A glutamate on one of the target's helices sits in the middle of this site, where the starting antibody surrounds it with a serine, an arginine, a phenylalanine and a leucine. The target is a STAS/SEC14 domain-containing protein from Reyranella, and the binder is an antibody Fv. All structures and outcomes here are computed, and none has been checked by experiment.

Target sequence: MPLGWTRSDEFGILTVVGQGDVGRRDIEDYLNATVREGTKAHAKLVDVTASNLNLDRDDLESVARTLLEYGIGGGAGPVALVVHGALNIDMAVLLKQRVGPRPFRIFTDPLDARGWLMTLVRPLPPDPTPR

Starting design: VH: QVQLVQSGAEVKKPGSSVKVSCKASGYTFSLSSISWVRQAPGQGLEYLGYISIRFGGPNYNEKFKGRVTITADKSTSTAYMELSSLRSEDTAVYYCARGLNTLLSLNDDSVWGQGTMVTVSS VL: DVVMTQSPLSLPVTLGQPASISCRSSQSLVYNDGYAYLNWFQQRPGQSPRRLIYKVSNRQSGVPDRFSGSGSGTDFTLKISRVEAEDVGVYYCMQELGGLVTFGQGTKLEIK

Predicted complex (target, then binder):
Amino acid sequence: MPLGWTRSDEFGILTVVGQGDVGRRDIEDYLNATVREGTKAHAKLVDVTASNLNLDRDDLESVARTLLEYGIGGGAGPVALVVHGALNIDMAVLLKQRVGPRPFRIFTDPLDARGWLMTLVRPLPPDPTPR
Amino acid sequence: QVQLVQSGAEVKKPGSSVKVSCKASGYTFSLSSISWVRQAPGQGLEYLGYISIRFGGPNYNEKFKGRVTITADKSTSTAYMELSSLRSEDTAVYYCARGLNTLLSLNDDSVWGQGTMVTVSS
Amino acid sequence: DVVMTQSPLSLPVTLGQPASISCRSSQSLVYNDGYAYLNWFQQRPGQSPRRLIYKVSNRQSGVPDRFSGSGSGTDFTLKISRVEAEDVGVYYCMQELGGLVTFGQGTKLEIK
């Protein structure tokens, strides 16, 4: 599985980690999973520093339209995308230009990405039943 | 082939709500979005919003936010638009449409429902 | 919000003569992919609207070649080279930038 994800209960953050080649299907599967699992509204910390985002032109267009459909329907959380490598950064910039109105920023350091997301989220209210 | 069939005409009192249905056939419902547009008698077209069937999270025209609710039921291939706190100026024909947004769906032809007349009168 | 302004709002035309409808947007309609997302719709009397033109100049399948669109960033034109009786109706420009949709006020085309 080139993309894996873990939710945080404290701040409503979904941490997404990529390994190896990440293609169109992997991105679509991830987006569908957020709807199925109720995490569409979570802030997304997407770390693909160990990944290759080499989408061809048709796949890039398809992914961009899918991300736009996902985002403009409302309820989608902000995205911090962490990438390494000149080709991956170029690909990320092209995706950012096409994804629509939700906050979407590109980083090279996961700590900077998390710091930015923390300025946008509110801590979840405490569980009213002590644990 | 591709069809959108809407529920019948309604007469409503001010302050009430109306819910219009839009049943889709002839294509895979989950692979497209549904938009809602209205037209008051003798007036132009006015966009209400849309819903992604795949991803949910309807997007509304800000003018109607708080009064309009757009939903979909995949099991019946039916989209719905509900408008609350009705006023006389909400009297209009309400249309559902597939493929209105070519930016979201490159090659879909637009298909419109037949329209549903909603009359708001005391 | 993007405001779409059509001109003229009423357009009487003699059969067989050309017709031209202008549409202006308050903002550029050029998306990040380099295309402008401006559409033209036709609504015949008593019918639902249908799309004639998408992305400024592309005719929808089944639309006669007497219809053409042109324009740039904020200024757009629909032309009918020779008006026929079935062209009577209201014509709307529509923008869809970022998935948000706004219609122009409409132009009523009539045969005089």
């Amino acid at each position: 599985m080139p993309l894996g994800w873990t939710r945080s209960d404290e701040f409503g953050i979904l941490t997404v980690v990529g390994q190896g080649d990440v293609g169109r299907r992997d991105i679509e599967d991830y987006l569908n999973a957020t709807v199925r699992e109720g995490t569409k509204a979570h802030a997304k910390l997407v770390d693909v520093t160990a990944s290759n985002l080499n989408l061809d032109r048709d796949d890039l267009e398809s992914v961009a339209r899918t991300l736009l459909e996902y985002g403009i329907g409302g309820g989608a959380g902000p995205v911090a995308l962490v990438v390494h490598g000149a080709l991956n950064i170029d690909m990320a910039v092209l995706l950012k230009q096409r994804v629509g109105p939700r906050p979407f920023r590109i980083f090279t350091d996961p700590l900077d990405a998390r710091g930015w997301l923390m300025t946008l989220v509110r801590p979840l209210p405490p569980d009213p039943t002590p644990r | 082939q591709v069809q959108l069939v809407q529920s019948g005409a309604e007469v409503k009192k001010p302050g009430s709500s109306v819910k219009v249905s839009c049943k889709a056939s002839g294509y895979t419902f989950s692979l497209s979005s549904i938009s809602w547009v209205r037209q008051a008698p003798g007036q132009g077209l006015e966009y209400l919003g849309y819903i992604s069937i795949r991803f949910g999270g309807p997007n509304y025209n800000e003018k109607f936010k708080g009064r309009v609710t757009i939903t979909a039921d995949k099991s019946t291939s039916t989209a719905y638009m509900e408008l609350s706190s009705l006023r006389s100026e909400d009297t209009a024909v309400y249309y559902c449409a597939r493929g209105l947004n070519t930016l979201l769906s490159l090659n879909d032809d637009s298909v419109w429902g037949q329209g549903t007349m909603v009359t708001v009168s005391s | 919000d993007v405001v779409m302004t059509q001109s003229p709002l009423s357009l009487p035309v003699t059969l067989g003569q050309p017709a031209s409808i202008s549409c202006r947007s308050s903002q550029s309609l050029v998306y990040n992919d380099g295309y402008a997302y401006l559409n033209w719709f036709q609504q015949r009397p008593g019918q639902s609207p249908r799309r004639l033109i998408y992305k400024v100049s592309n005719r929808q399948s089944g639309v006669p070649d007497r219809f053409s669109g042109s324009g740039s960033g904020t200024d757009f034109t629909l032309k009918i080279s020779r008006v026929e009786a079935e062209d009577v109706g209201v014509y709307y420009c529509m923008q869809e930038l970022g998935g948000l949709v706004t219609f122009g006020q409409g132009t009523k085309l009539e045969i005089k």

H: and L: mark the binder's heavy and light chains, each numbered sequentially, and unprefixed residues belong to the target. CDR-H2 covers that glutamate, Glu69, and the loop around Ile72. CDR-H3 lies against Arg65, Leu68 and Glu69, while CDR-L1 reaches Gln97 and Arg98. Each candidate is built on and compared with the reference, the best design so far.

The first candidate is H:Arg54→Leu/H:Gly56→Pro, in CDR-H2. The arginine forms a salt bridge with Glu69, and the glycine grazes Lys40 and Gly73. The resulting Fv is predicted to be a far looser binder than the reference. It has no reliable pose, so the cause is uncertain: leucine cannot pair with a carboxylate, and proline may forbid a backbone shape that glycine allows.

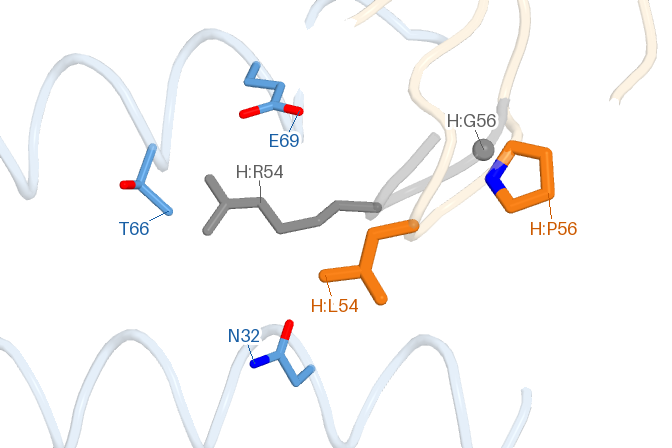
H:Arg54→Leu/H:Gly56→Pro is overlaid on the reference pose near Asn32, Thr66 and Glu69, with old side chains gray, new ones orange and target residues blue. The close-ups each come from a single predicted structure, whose polar contacts are dashed; the text follows the consensus of the predictions, so the two can differ.

H:Tyr50→Asp/H:Asn59→Phe changes CDR-H2 residues that rest against Ile72, the asparagine also hydrogen bonding to its backbone. The prediction is that the pair renders the binder less potent at binding than the reference. The new contacts cannot be trusted, but a charge beside isoleucine is plausibly unfavorable, and phenylalanine has no side-chain group to replace the hydrogen bond.

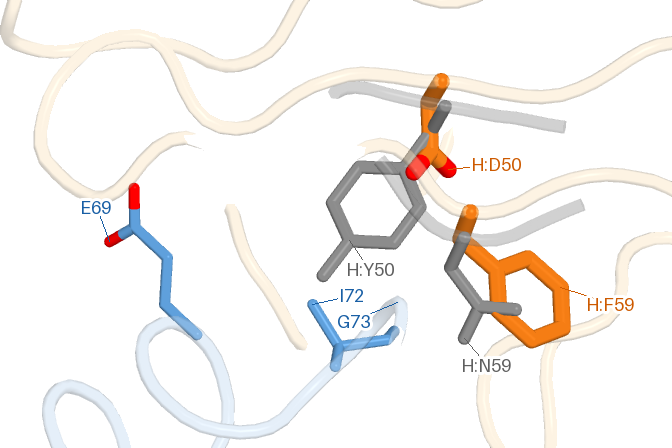
H:Tyr50→Asp/H:Asn59→Phe is shown with Glu69, Ile72 and Gly73.

H:Ser52→Gly removes a CDR-H2 side chain that touches Glu69 and hydrogen bonds to it. With this substitution included, the binder is expected to underperform the reference by a wide margin. No dependable complex emerges. Since the substitution stands alone, the serine evidently matters, probably through its hydroxyl, although extra loop flexibility could also contribute.

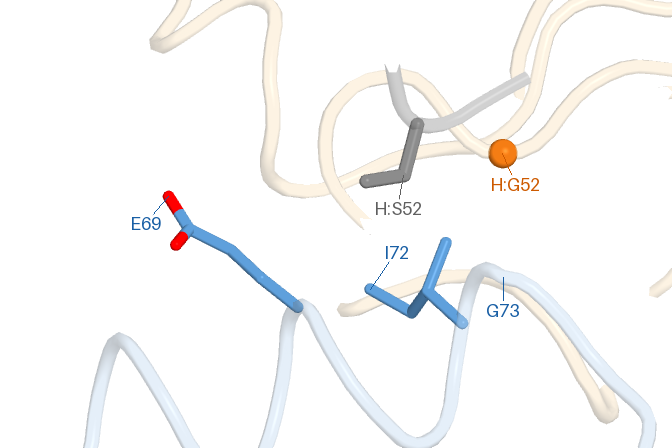
H:Ser52→Gly is shown beside Glu69, Ile72 and Gly73.

H:Gly57→Ala/L:Asn32→Leu involves both chains. The CDR-H2 glycine shares a backbone hydrogen bond with Gly74, and the CDR-L1 asparagine contacts Gln97 and bonds to its backbone. Swapped into the reference, the pair severely impairs predicted binding. The model cannot place this Fv with confidence. The added methyl might disturb the close backbone approach, or the missing amide might loosen CDR-L1.

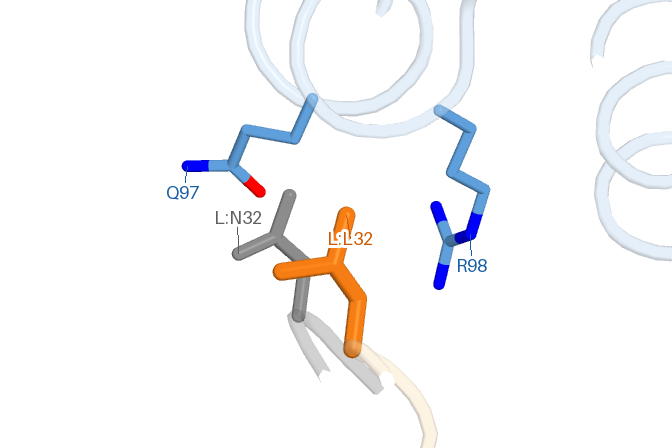
L:Asn32→Leu is shown with the target's Gln97 and Arg98.

H:Leu103→Arg/H:Leu106→Ser moves to CDR-H3. H:Leu103 lies against Leu68 and bonds to Arg65 through its backbone, while H:Leu106 leans on Arg65. The result is modelled as a far tighter binder and becomes the reference.

H:Arg103 keeps the Leu68 contact without the backbone bond, and H:Ser106 makes no lasting contact. L:Tyr31 also shifts its hydrogen bond from the backbone of Arg98 to that of Val99. These contacts do not explain so large a gain. Arginine's long stem can stand in for leucine, and a more polar loop may sit better, but neither substitution can be credited alone.

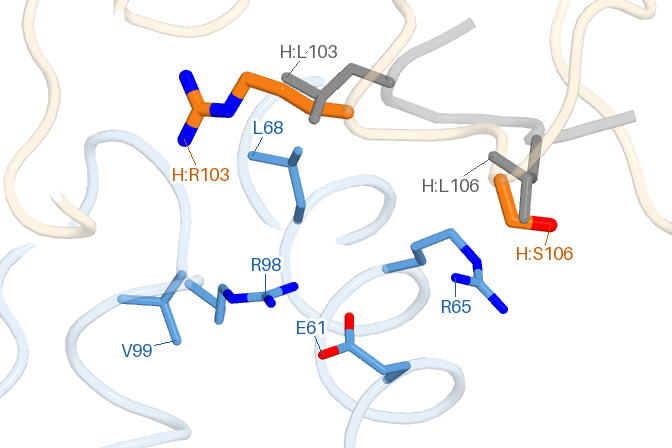
H:Leu103→Arg/H:Leu106→Ser is shown with Glu61, Arg65, Leu68, Arg98 and Val99.

H:Ser33→Gly/H:Ser105→Gly trims a CDR-H1 serine that now hydrogen bonds to Glu69 and a CDR-H3 serine that only brushes Arg65. Together they are predicted to make the binder more potent at binding, and both are carried forward. H:Gly33 hardly reaches Glu69, but the backbone of H:Gly105 now hydrogen bonds with Arg65, including its main chain. L:Asp33 settles against Arg98, and H:Tyr50 loses a contact with Gly73. Glycine may let CDR-H3 approach the helix closely enough to outweigh the lost serine bond.

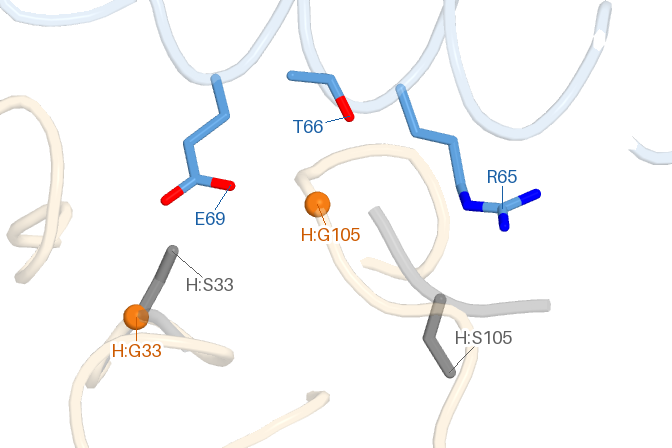
H:Ser33→Gly/H:Ser105→Gly is shown near Arg65, Thr66 and Glu69, with the earlier binder overlaid on the candidate's pose.

H:Tyr50→Met/H:Phe55→Met replaces two CDR-H2 rings. The tyrosine contacts Ile72, while the phenylalanine nestles among the target's Leu31, Asn32, Thr66, Glu69 and Tyr70, its backbone bonded to Lys40. As long as both methionines are present, the binder is expected to fall far short of the reference.

H:Met50 still meets Ile72, and H:Met55 keeps the Lys40 bond but no longer reaches Leu31 or Asn32. The main-chain bond between H:Gly105 and Arg65 disappears, as does light-chain packing against Arg98. A flexible methionine probably fills the pocket less well than a broad ring, though either substitution could contribute.

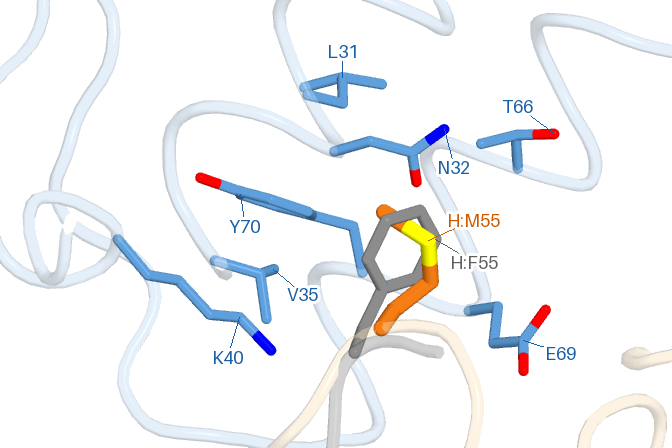
H:Phe55→Met is shown among Leu31, Asn32, Val35, Lys40, Thr66, Glu69 and Tyr70.

H:Phe55→Gln/H:Asn59→Gln alters the same pocket residue and the asparagine that bonds to the Ile72 backbone. Introduced into the reference, the pair sharply weakens computed binding. No convincing pose is found. A polar amide likely suits the partly hydrophobic pocket poorly, and the longer H:Gln59 may misplace its hydrogen-bonding group.

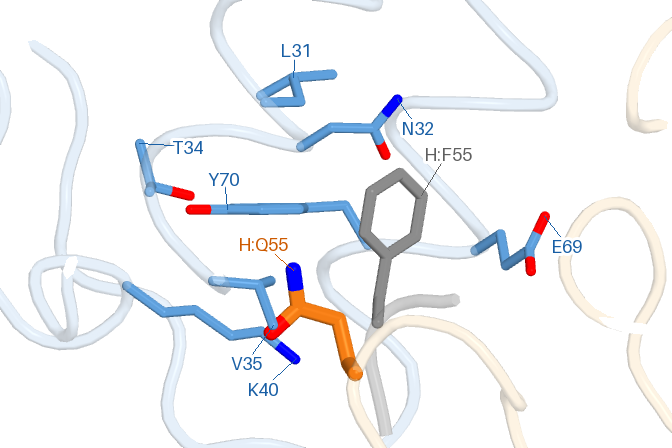
H:Phe55→Gln is overlaid on the reference pose near Leu31, Asn32, Val35, Lys40, Glu69 and Tyr70.

H:Ser52→Arg/H:Leu104→Glu puts charges in place of the serine bonded to Glu69 and the CDR-H3 leucine covering Leu68 and Glu69. This candidate is predicted to bind far more loosely than the reference. Its geometry is unresolved, but arginine may be too large for the serine's space despite its complementary charge, and the new glutamate could repel Glu69.

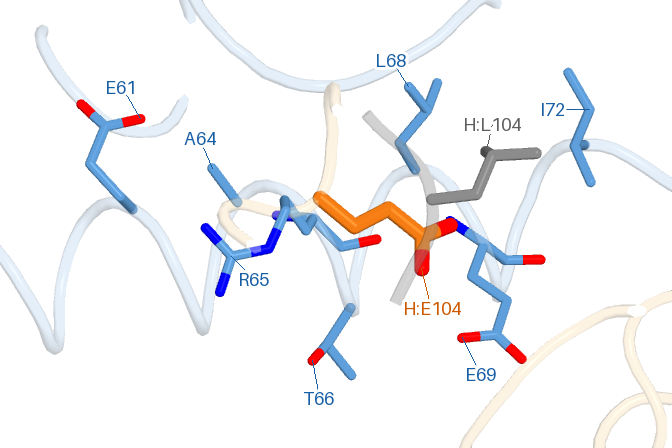
H:Leu104→Glu is overlaid on the reference pose beside Arg65, Leu68, Glu69 and Ile72.

H:Arg103→Lys/H:Leu104→Tyr changes neighbors that both touch Leu68, with the leucine also meeting Glu69. By the prediction, they leave the binder less potent at binding than the reference. Both retain those contacts, and the tyrosine adds Ile72, but H:Gly105 loses its bond to the Arg65 main chain and L:Tyr31 its packing against Arg98. The larger ring may gain local contact at the cost of the surrounding fit.

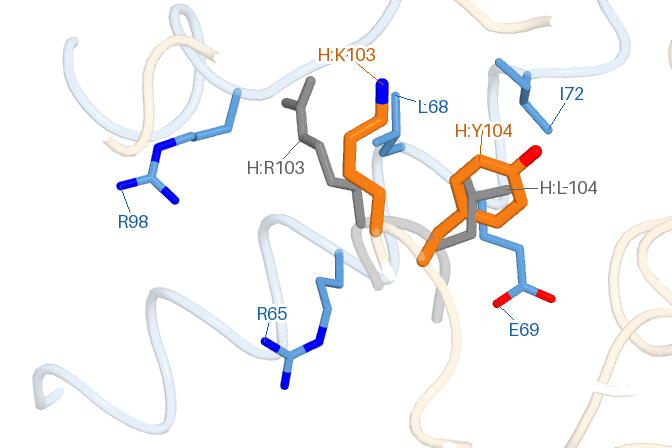
H:Arg103→Lys/H:Leu104→Tyr is shown with Arg65, Leu68, Glu69, Ile72 and Arg98.

L:Asn32→Asp turns the amide resting on Gln97 into a carboxylate of similar size. With it included, the binder is expected to underperform the reference. The Gln97 contact survives, yet H:Gly105 loses its hydrogen bonding to Arg65 and H:Arg54 its packing against Glu69. Those distant changes have no obvious explanation. Locally, a side chain unable to donate a hydrogen bond may be a poor neighbor for the Gln97 backbone.

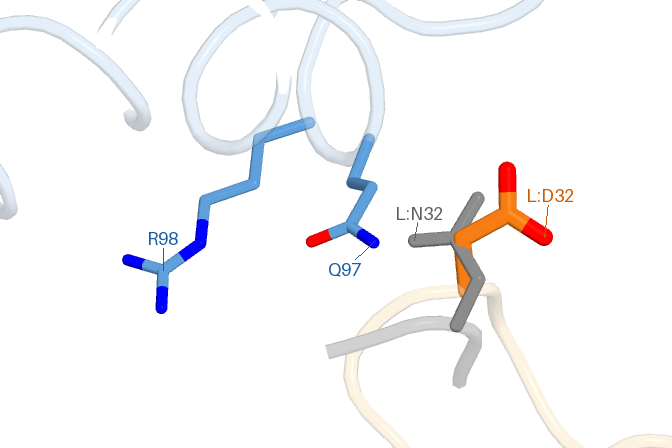
L:Asn32→Asp is shown beside Gln97 and Arg98.

H:Tyr50→Lys/H:Leu104→Tyr replaces the ring against Ile72 and the leucine over Leu68 and Glu69. Placed in the reference, the pair greatly impairs modelled binding, and no trustworthy pose remains. The drop exceeds that of the earlier H:Tyr104 candidate, which suggests that a charged lysine beside Ile72 adds its own penalty.

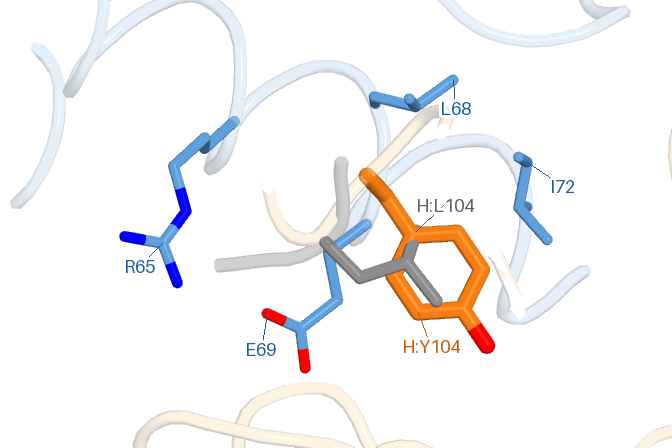
H:Leu104→Tyr is shown with Arg65, Leu68, Glu69 and Ile72.

H:Pro58→Met changes a CDR-H2 residue that just skims Gly73. The resulting Fv is predicted to be a tighter binder and takes over as the reference. Methionine makes only glancing contact with Ile72 and Gly73, and H:Asn59 loses its bond to the Ile72 backbone, so the contacts do not account for the gain. Relief from proline's backbone constraint is one possibility.

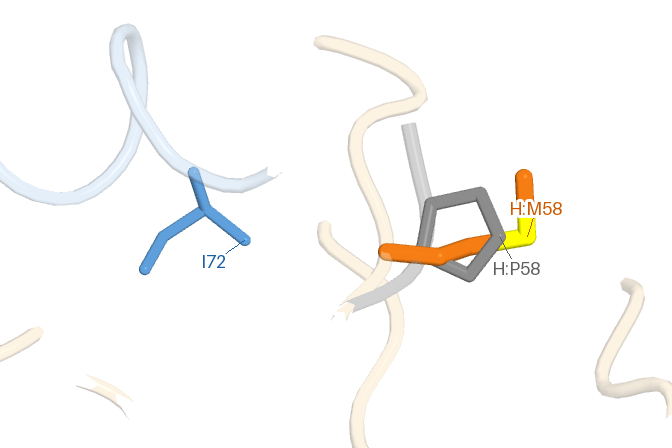
H:Pro58→Met is shown next to Ile72.

H:Met58→Ile puts a branched side chain at that lightly engaged spot by Ile72 and Gly73. It is predicted to leave the binder about equally potent at binding, and the reference keeps methionine. Isoleucine's contacts are just as faint, consistent with the removal of proline mattering more than the shape of its replacement.

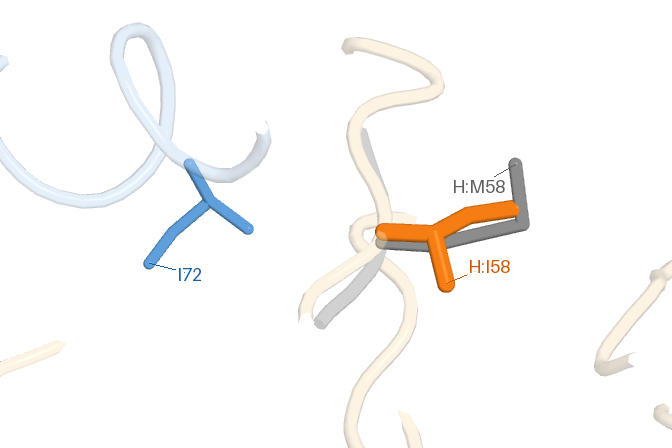
H:Met58→Ile is shown next to Ile72.

H:Arg103→Lys, now on its own, changes the residue lying against Leu68. With lysine there, the binder is expected to track the reference closely, so arginine stays. The Leu68 contact persists, presumably because both offer a long aliphatic stem with a positive tip. This also points to H:Tyr104 as the likely liability when the two were paired.

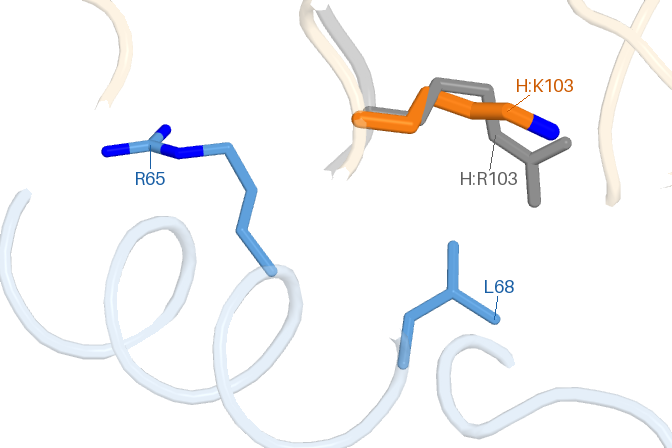
H:Arg103→Lys is shown with Arg65 and Leu68.

The best design overall carries H:Ser33→Gly/H:Pro58→Met/H:Leu103→Arg/H:Ser105→Gly/H:Leu106→Ser. It is predicted to bind far better than the start, with a confidently modelled interface.

Final design: VH: QVQLVQSGAEVKKPGSSVKVSCKASGYTFSLSGISWVRQAPGQGLEYLGYISIRFGGMNYNEKFKGRVTITADKSTSTAYMELSSLRSEDTAVYYCARGLNTRLGSNDDSVWGQGTMVTVSS VL: DVVMTQSPLSLPVTLGQPASISCRSSQSLVYNDGYAYLNWFQQRPGQSPRRLIYKVSNRQSGVPDRFSGSGSGTDFTLKISRVEAEDVGVYYCMQELGGLVTFGQGTKLEIK

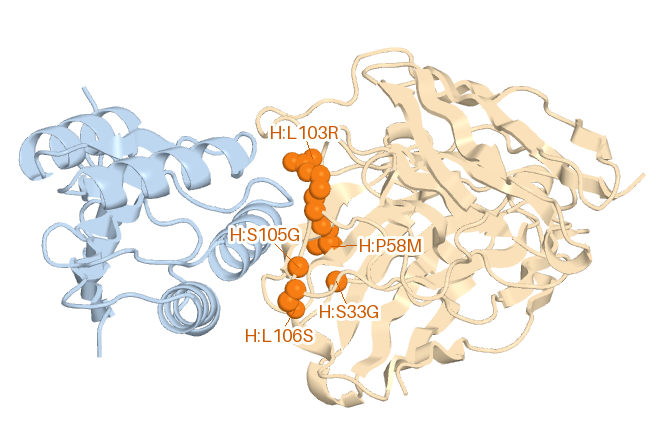
The whole final complex shows the target in pale blue and the binder in pale orange, with side chains that differ from the start as orange spheres.

For this target, the predictions favor holding Glu69 with a small hydroxyl at H:Ser52 and a positive charge at H:Arg54. Around that center they favor an aromatic H:Phe55 between Leu31 and Tyr70, H:Tyr50 and H:Asn59 against Ile72, and an aliphatic H:Leu104 over Leu68, although most of these were changed only in pairs. On the light chain, the neutral amide of L:Asn32 suits Gln97, while L:Tyr31 and L:Asp33 engage Arg98 and L:Tyr35 bonds to Arg57.

The predicted gains lie around this core. The preferred designs have arginine or lysine at H:103, methionine or isoleucine at H:58, glycines at H:33 and H:105, and serine at H:106. The predictions argue against removing or greatly enlarging the H:Ser52 side chain, trading the CDR-H2 rings for flexible or charged residues, putting a ring or an acid at H:104, and placing a negative charge at L:32.